# Variants of a minibinder against an efflux adaptor subunit

The target is an efflux RND transporter periplasmic adaptor subunit from Cytophagales.

Target sequence: MKNLLYYSVLLLGTACFLPACSSDEQSKKSAGQQAATSPETAFQTVPVSVETRAKQLALPGEFSPYYDVALYAKVNGFIKRMPVDVGDKVHQGQVLAIMEAPELESELSRMLSELTAARGRLTISKSNYRRLVQAAKTAGAVAPQELEQAQAVVMGDSANLTSQQQRVAGARQMKQYLMLTAPFDGVVTERILSPGALVGPTQKDAQPMLKLKEIGRLRLQVTVPEVYAGQIRQNAPVTYSVNAFPGKVFRGKINRISYNVERSVRAELIEIEVKNPGLQLMPGMYATVGFPVQRQSKSLYVPKSAVVISMEGSYVITVVNGKTHWVTVQTGNESDDQIEVIGHLKPADQVLVNGSDDIRDNMAIKTVAEPKVARHEAVN

Starting binder sequence: GERRARELARLFRRFQREARRIQQDYMRRFRPIGRAGDLDAFLANAARFTRLVKRAQARYEREVARVL

Folding the sequences together gives this model.
């Protein structure tokens, strides 16, 4: 409840003109006028101010995995063990599943026996050729045709050995595929198959064994309007804060800008590569990303308390000729007790200092205007 | 103890849901702004988002402090 000090100001003029009773009438409103209770609410107003400020654009972003892969069996077999499960953190090269392939083991054993036989044949043909070379040191002891034939046999046996060596190498490589390893650091997100399951590339409707998301690095994705995207440069530095880690500021740089993500909205997607060595950041987390913005136009400011915020929108309450008018605004940067507003407002428009949804539109009210206070800024 | 840990987890989840709602509201407002190519309205929507998230975070921090 506010005292009516303005009435005291009106009486000052009369005190100057009353020399006979000037000081003896200091209780100008005697008893009863000490209505400490004012039944009338006087709303404080202030003018909308104009300021030019440097500010940083803050935009919402969301983390996504850098890669998201489904891991399939590369050879036919059975899952013997899966030493990882959903939620497990894994490192590149870590064993995720171990398979059995009895058919592959049998085939490799057979190929190793064939390799041994080929090696034995070459050993014999080489020994025979070496003996003929020694014998040929005596003139007439070896027909040239015999030496050429023995050399041809060595060449044939050597080629066959090489062929068998390549077959064994191929089978050993296929045996390495029995151990499913992580292609990158990440987290197991799905375990689709279990030990005992039949898997392989020839299985109809083959399913992945696991799904793995790379979270050792993440994509921080920010949607911006097309008109703003032209001001952003690849590799430009940015800062961000993560809602899950209040008070901590992270640094990054813009990795990619995608054109025309959604033409009907005229929006582009900005991606920031984020290193996550402690795996503390997770896909689905939100961040607030800071971009530098230069404003060349003056901006309007009101007290933070003047803005009424609802899920339907934001507005301020202006006063014109003693009546309220709701003015829809978009809110911007904050500083001290002031907030930037964008809407159908003019500098010096009077707004209620304390806005409330209890104050109706087009309502008659009494106001107490605050004098505009000039601010002096240092010029350098 | 265990009761305190459950309460803290509940407070964190409430904050996360509120932050998600605030982001969804930002994206709803973003669509007509993007269509219009209105940079000033875009900047205002971003500032509104930031203020709402900061308020939600401050509320969460006060609630955590009361439990601890």

All structures and effects on binding are computed, so they are plausible estimates rather than measurements.

## D40→E

The first step lengthens binder D40, a helix 2 residue that forms a salt bridge with target R295. The mutation is predicted to be neutral, and D40 stays. The binder shifts on the target, E40 finds no lasting partner, and contacts with target L57 and V224 are lost. Since the ranking hardly moves, the salt bridge probably contributes little.

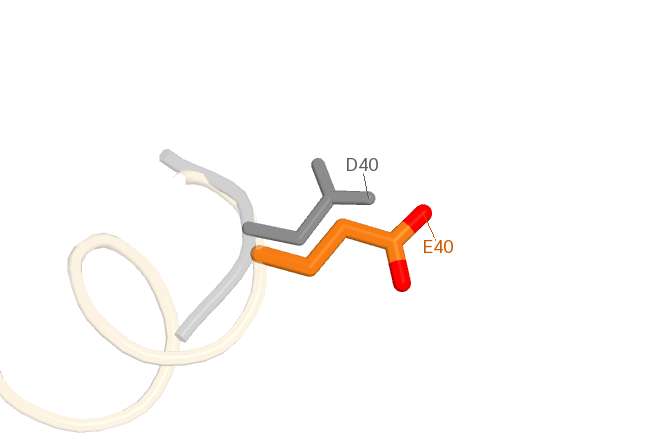
Binder D40→E, with the old side chain in gray and the new one in orange; target residues, blue in close-ups, are too distant to appear here. Each close-up shows one of several predicted models, with close polar atoms joined by dashes; some don't hold up in repeat predictions, and the text doesn't count them.

## A46→G

Binder A46, in helix 2, lies in light contact with target L57, A58 and L59. With glycine in its place, the design ranks worse than the start, so alanine is retained. The variant cannot be placed reliably on the target. Glycine may destabilize the helix, and it also removes a methyl group from beside a nonpolar stretch of target strand.

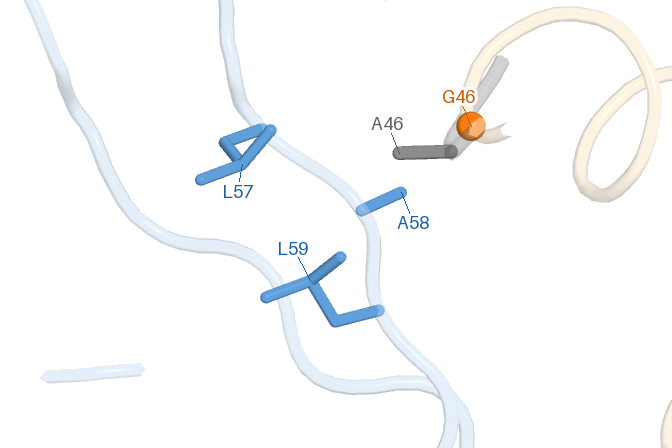
Binder A46→G beside target L57, A58 and L59.

## D25→W

This step puts tryptophan in place of binder D25, which rests against target M311 from helix 1. Predicted affinity is lower, and the mutation is dropped. No well-defined binding mode emerges. Although aromatic rings often pair well with methionine, the indole may be too bulky for this site.

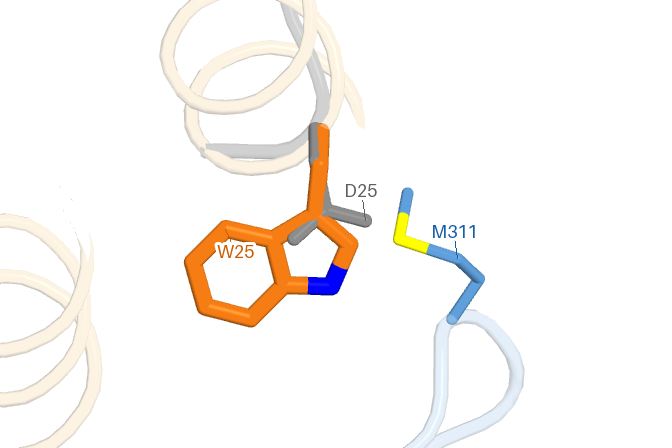
Binder D25→W, overlaid on the earlier pose, with target M311.

## Q16→N

In helix 1, binder Q16 grazes target N243 and A244. Shortening it to asparagine leaves the ranking about the same, and the starting sequence remains the best design so far. N16 only brushes target A244, while binder F30 and F42 lose some of their packing. An amide so loosely engaged appears to matter little at either length.

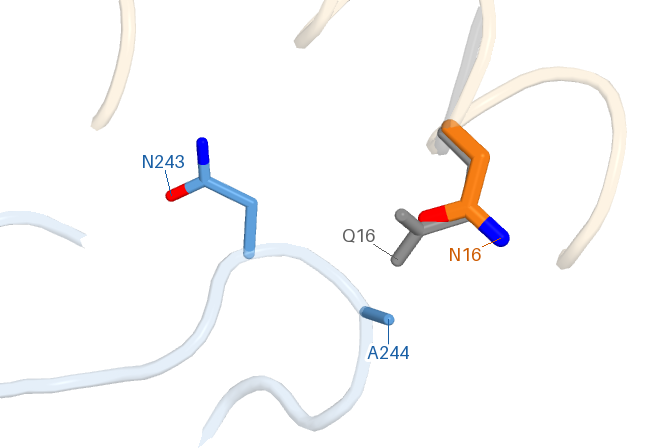
Binder Q16→N near target N243 and A244.

## F49→W

Binder F49, in helix 2, sits against target P60. Its replacement by tryptophan is predicted to be beneficial, and the variant becomes the best design so far. W49 keeps the proline contact and also reaches target T288. Elsewhere, binder V53 now meets target N243, while binder R51 no longer packs against target T331. Aromatic faces pair well with proline rings, and the gain may come from preserving that pairing while covering more of the neighboring surface.

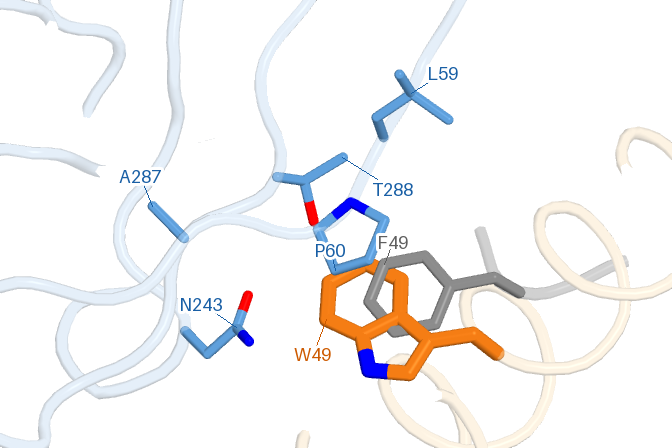
Binder F49→W with target L59, P60, N243, A287 and T288.

## R31→L

Leucine replaces binder R31, a helix 1 residue that only skims target V265 in the best design so far. The variant ranks worse and is set aside. The binder shifts position, leaving L31 in marginal contact with target E262 and V265. Arginine forms a salt bridge with that glutamate in the starting complex, so a positive charge probably suits this loop better than a nonpolar group, even when the bridge is not formed.

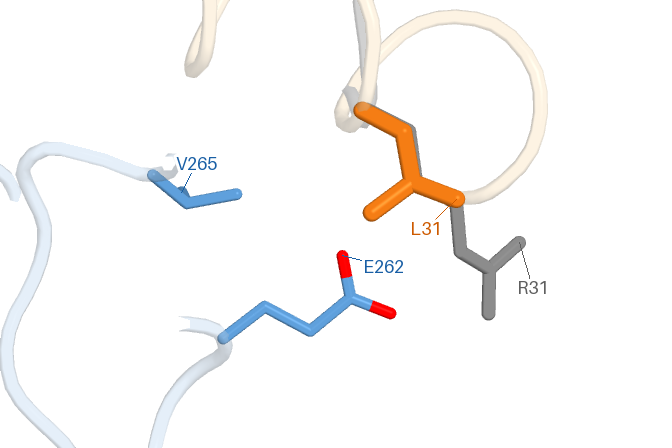
Binder R31→L next to target E262 and V265.

## Q23→I

Binder Q23, in helix 1, lies against target Y286. Mutation to isoleucine is predicted to be deleterious and is not carried forward. I23 touches both P60 and Y286 of the target, but binder V53 and Q57 lose their contacts with target N243, including a hydrogen bond from Q57 to its backbone. Q57 meets target P246 instead. The short, branched side chain may fit too poorly to offset these losses.

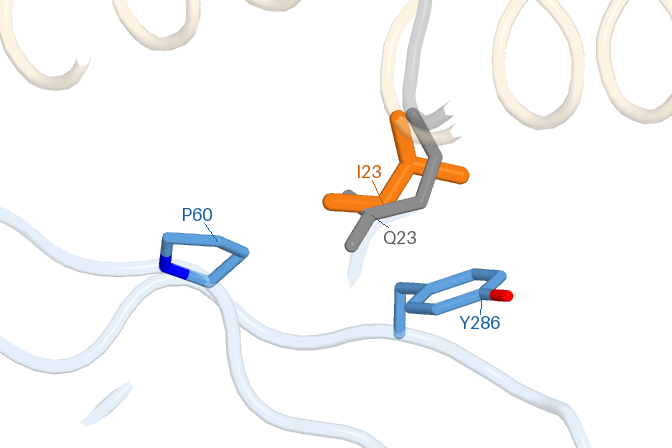
Binder Q23→I with target P60 and Y286.

## Y26→F

This mutation removes the hydroxyl from binder Y26, a helix 1 residue packed against target P60. Predicted affinity is much lower, so tyrosine stays. The placement of the binder becomes uncertain. The hydroxyl appears to be important, but the contacts do not explain why, as it has no modelled hydrogen bond to the target.

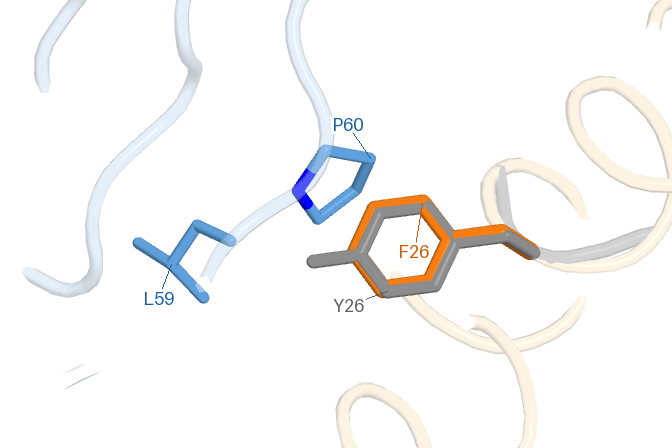
Binder Y26→F, overlaid on the earlier pose, with target L59 and P60.

## F42→M

From helix 2, binder F42 contacts target L59 and P225. A methionine here ranks worse, and phenylalanine is kept. M42 still reaches P225 but not L59, and binder Q57 loses its hydrogen bond to the backbone of target N243. A broad, rigid ring probably spans these nonpolar strand residues better than a thin, flexible chain.

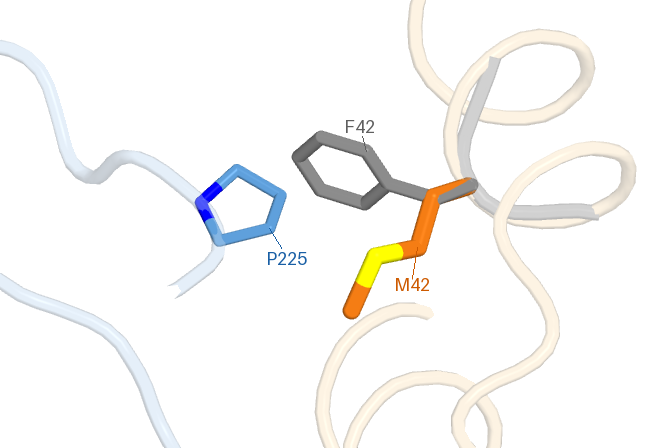
Binder F42→M beside target P225.

## F30→D

Aspartate replaces binder F30, which projects from helix 1 onto target T223, V265 and A267. The mutation is predicted to be strongly deleterious and is discarded. There is no dependable model of the resulting complex. The likely cause is that a large hydrophobic contact gives way to a small charged group, which is costly to bury against a mostly nonpolar patch.

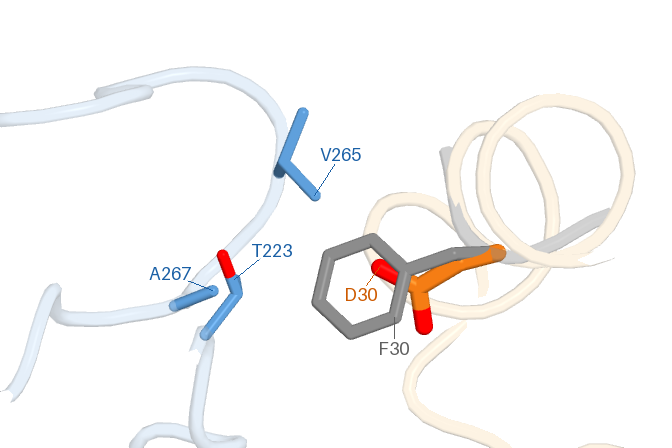
Binder F30→D, overlaid on the earlier pose, with target T223, V265 and A267.

## Q23→F

This step returns to binder Q23, the helix 1 neighbor of target Y286, and substitutes phenylalanine. Predicted affinity is higher, and F23 joins W49 in the best design so far. The binder settles into a shifted pose, with the new ring against target P60, E62 and Y286. Binder L43 gains contact with target R295, and binder Q57 trades target N243 for P246.

Isoleucine also reaches P60 and causes the same Q57 exchange, yet ranks worse, so hydrophobicity alone does not account for the gain. A flat aromatic ring probably fits the target's proline and tyrosine more closely.

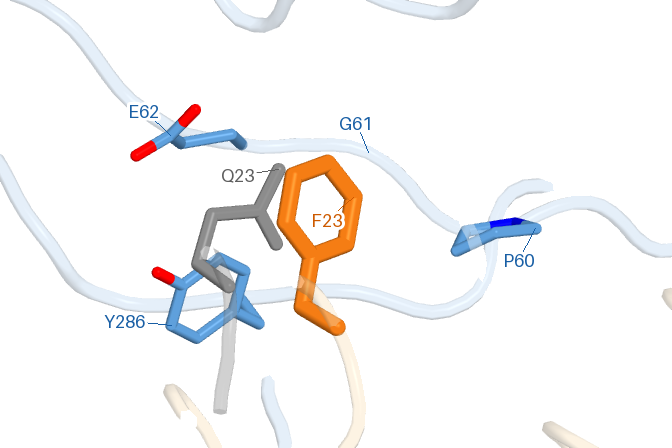
Binder Q23→F with target P60, G61, E62 and Y286.

## W49→Y

Binder W49, which contacts target P60 and T288 from helix 2, is changed to tyrosine. The variant ranks better and is carried forward. Y49 gives up T288, stays on P60 and forms a hydrogen bond with target N243. Binder Q57 leaves target P246 and recovers its hydrogen bond to the N243 backbone, while binder F23 extends to target G61. All the aromatic residues tried at position 49 touch the proline, so the advantage of tyrosine plausibly lies in its added polar link to the target loop.

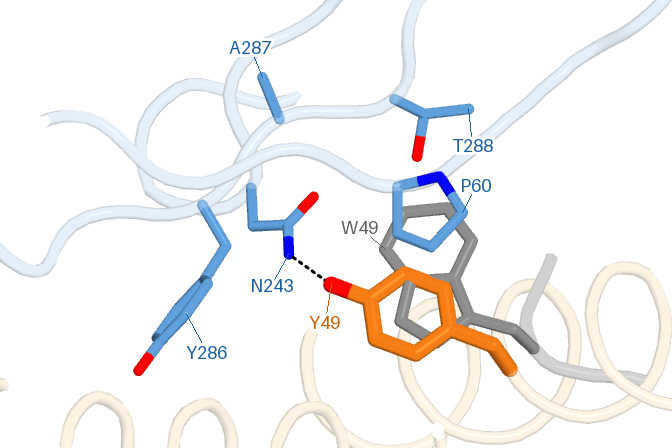
Binder W49→Y among target P60, N243, Y286, A287 and T288.

## G37→W

Binder G37, in the loop between the helices, makes only glancing contact with target R266. Tryptophan at this position leaves predicted affinity essentially unchanged, and glycine is retained. W37 lies against target V227 and R266. Any benefit from this packing may be offset by the loss of glycine's backbone freedom in the loop.

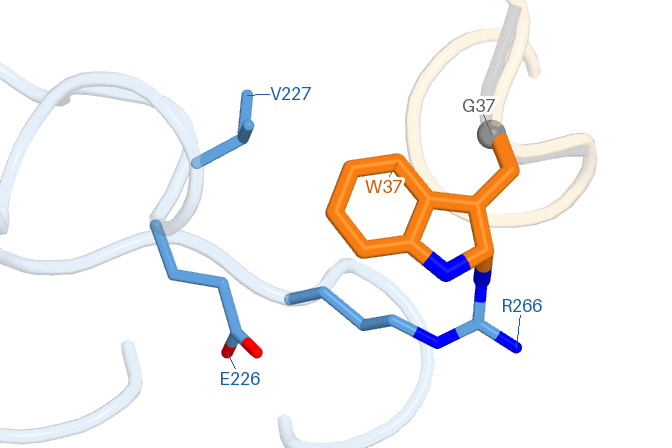
Binder G37→W near target E226, V227 and R266.

## The final design and the target's preferences

The best design overall carries Q23→F and F49→Y, the latter by way of tryptophan. It ranks far better than the start, and its interface is predicted with confidence.

Final binder sequence: GERRARELARLFRRFQREARRIFQDYMRRFRPIGRAGDLDAFLANAARYTRLVKRAQARYEREVARVL

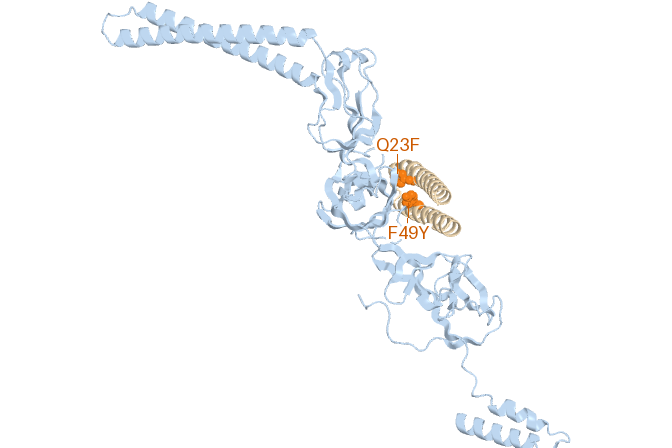
The final complex, with the target in pale blue, the binder in pale orange and the side chains changed by Q23→F and F49→Y as orange spheres.

The predictions favor a cluster of aromatic binder residues around target P60. Phenylalanine is preferred at position 23, where it also meets target Y286, and tyrosine is strongly preferred over phenylalanine at 26. Tyrosine also does best at 49, where it joins binder Q57 in hydrogen bonding to target N243. Beyond this cluster, the favored binder keeps F30 on target T223, V265 and A267, F42 across target L59 and P225, and the positive charge of R31 near target E262. The mutations tried at binder positions 16, 37 and 40 make little predicted difference, even where they add packing or remove a salt bridge.

In the binder, the predictions weigh most heavily against aspartate at 30 and loss of the hydroxyl at 26. They also disfavor isoleucine at 23, bulky tryptophan at 25, nonpolar leucine at 31, flexible methionine at 42 and glycine within the helix at 46.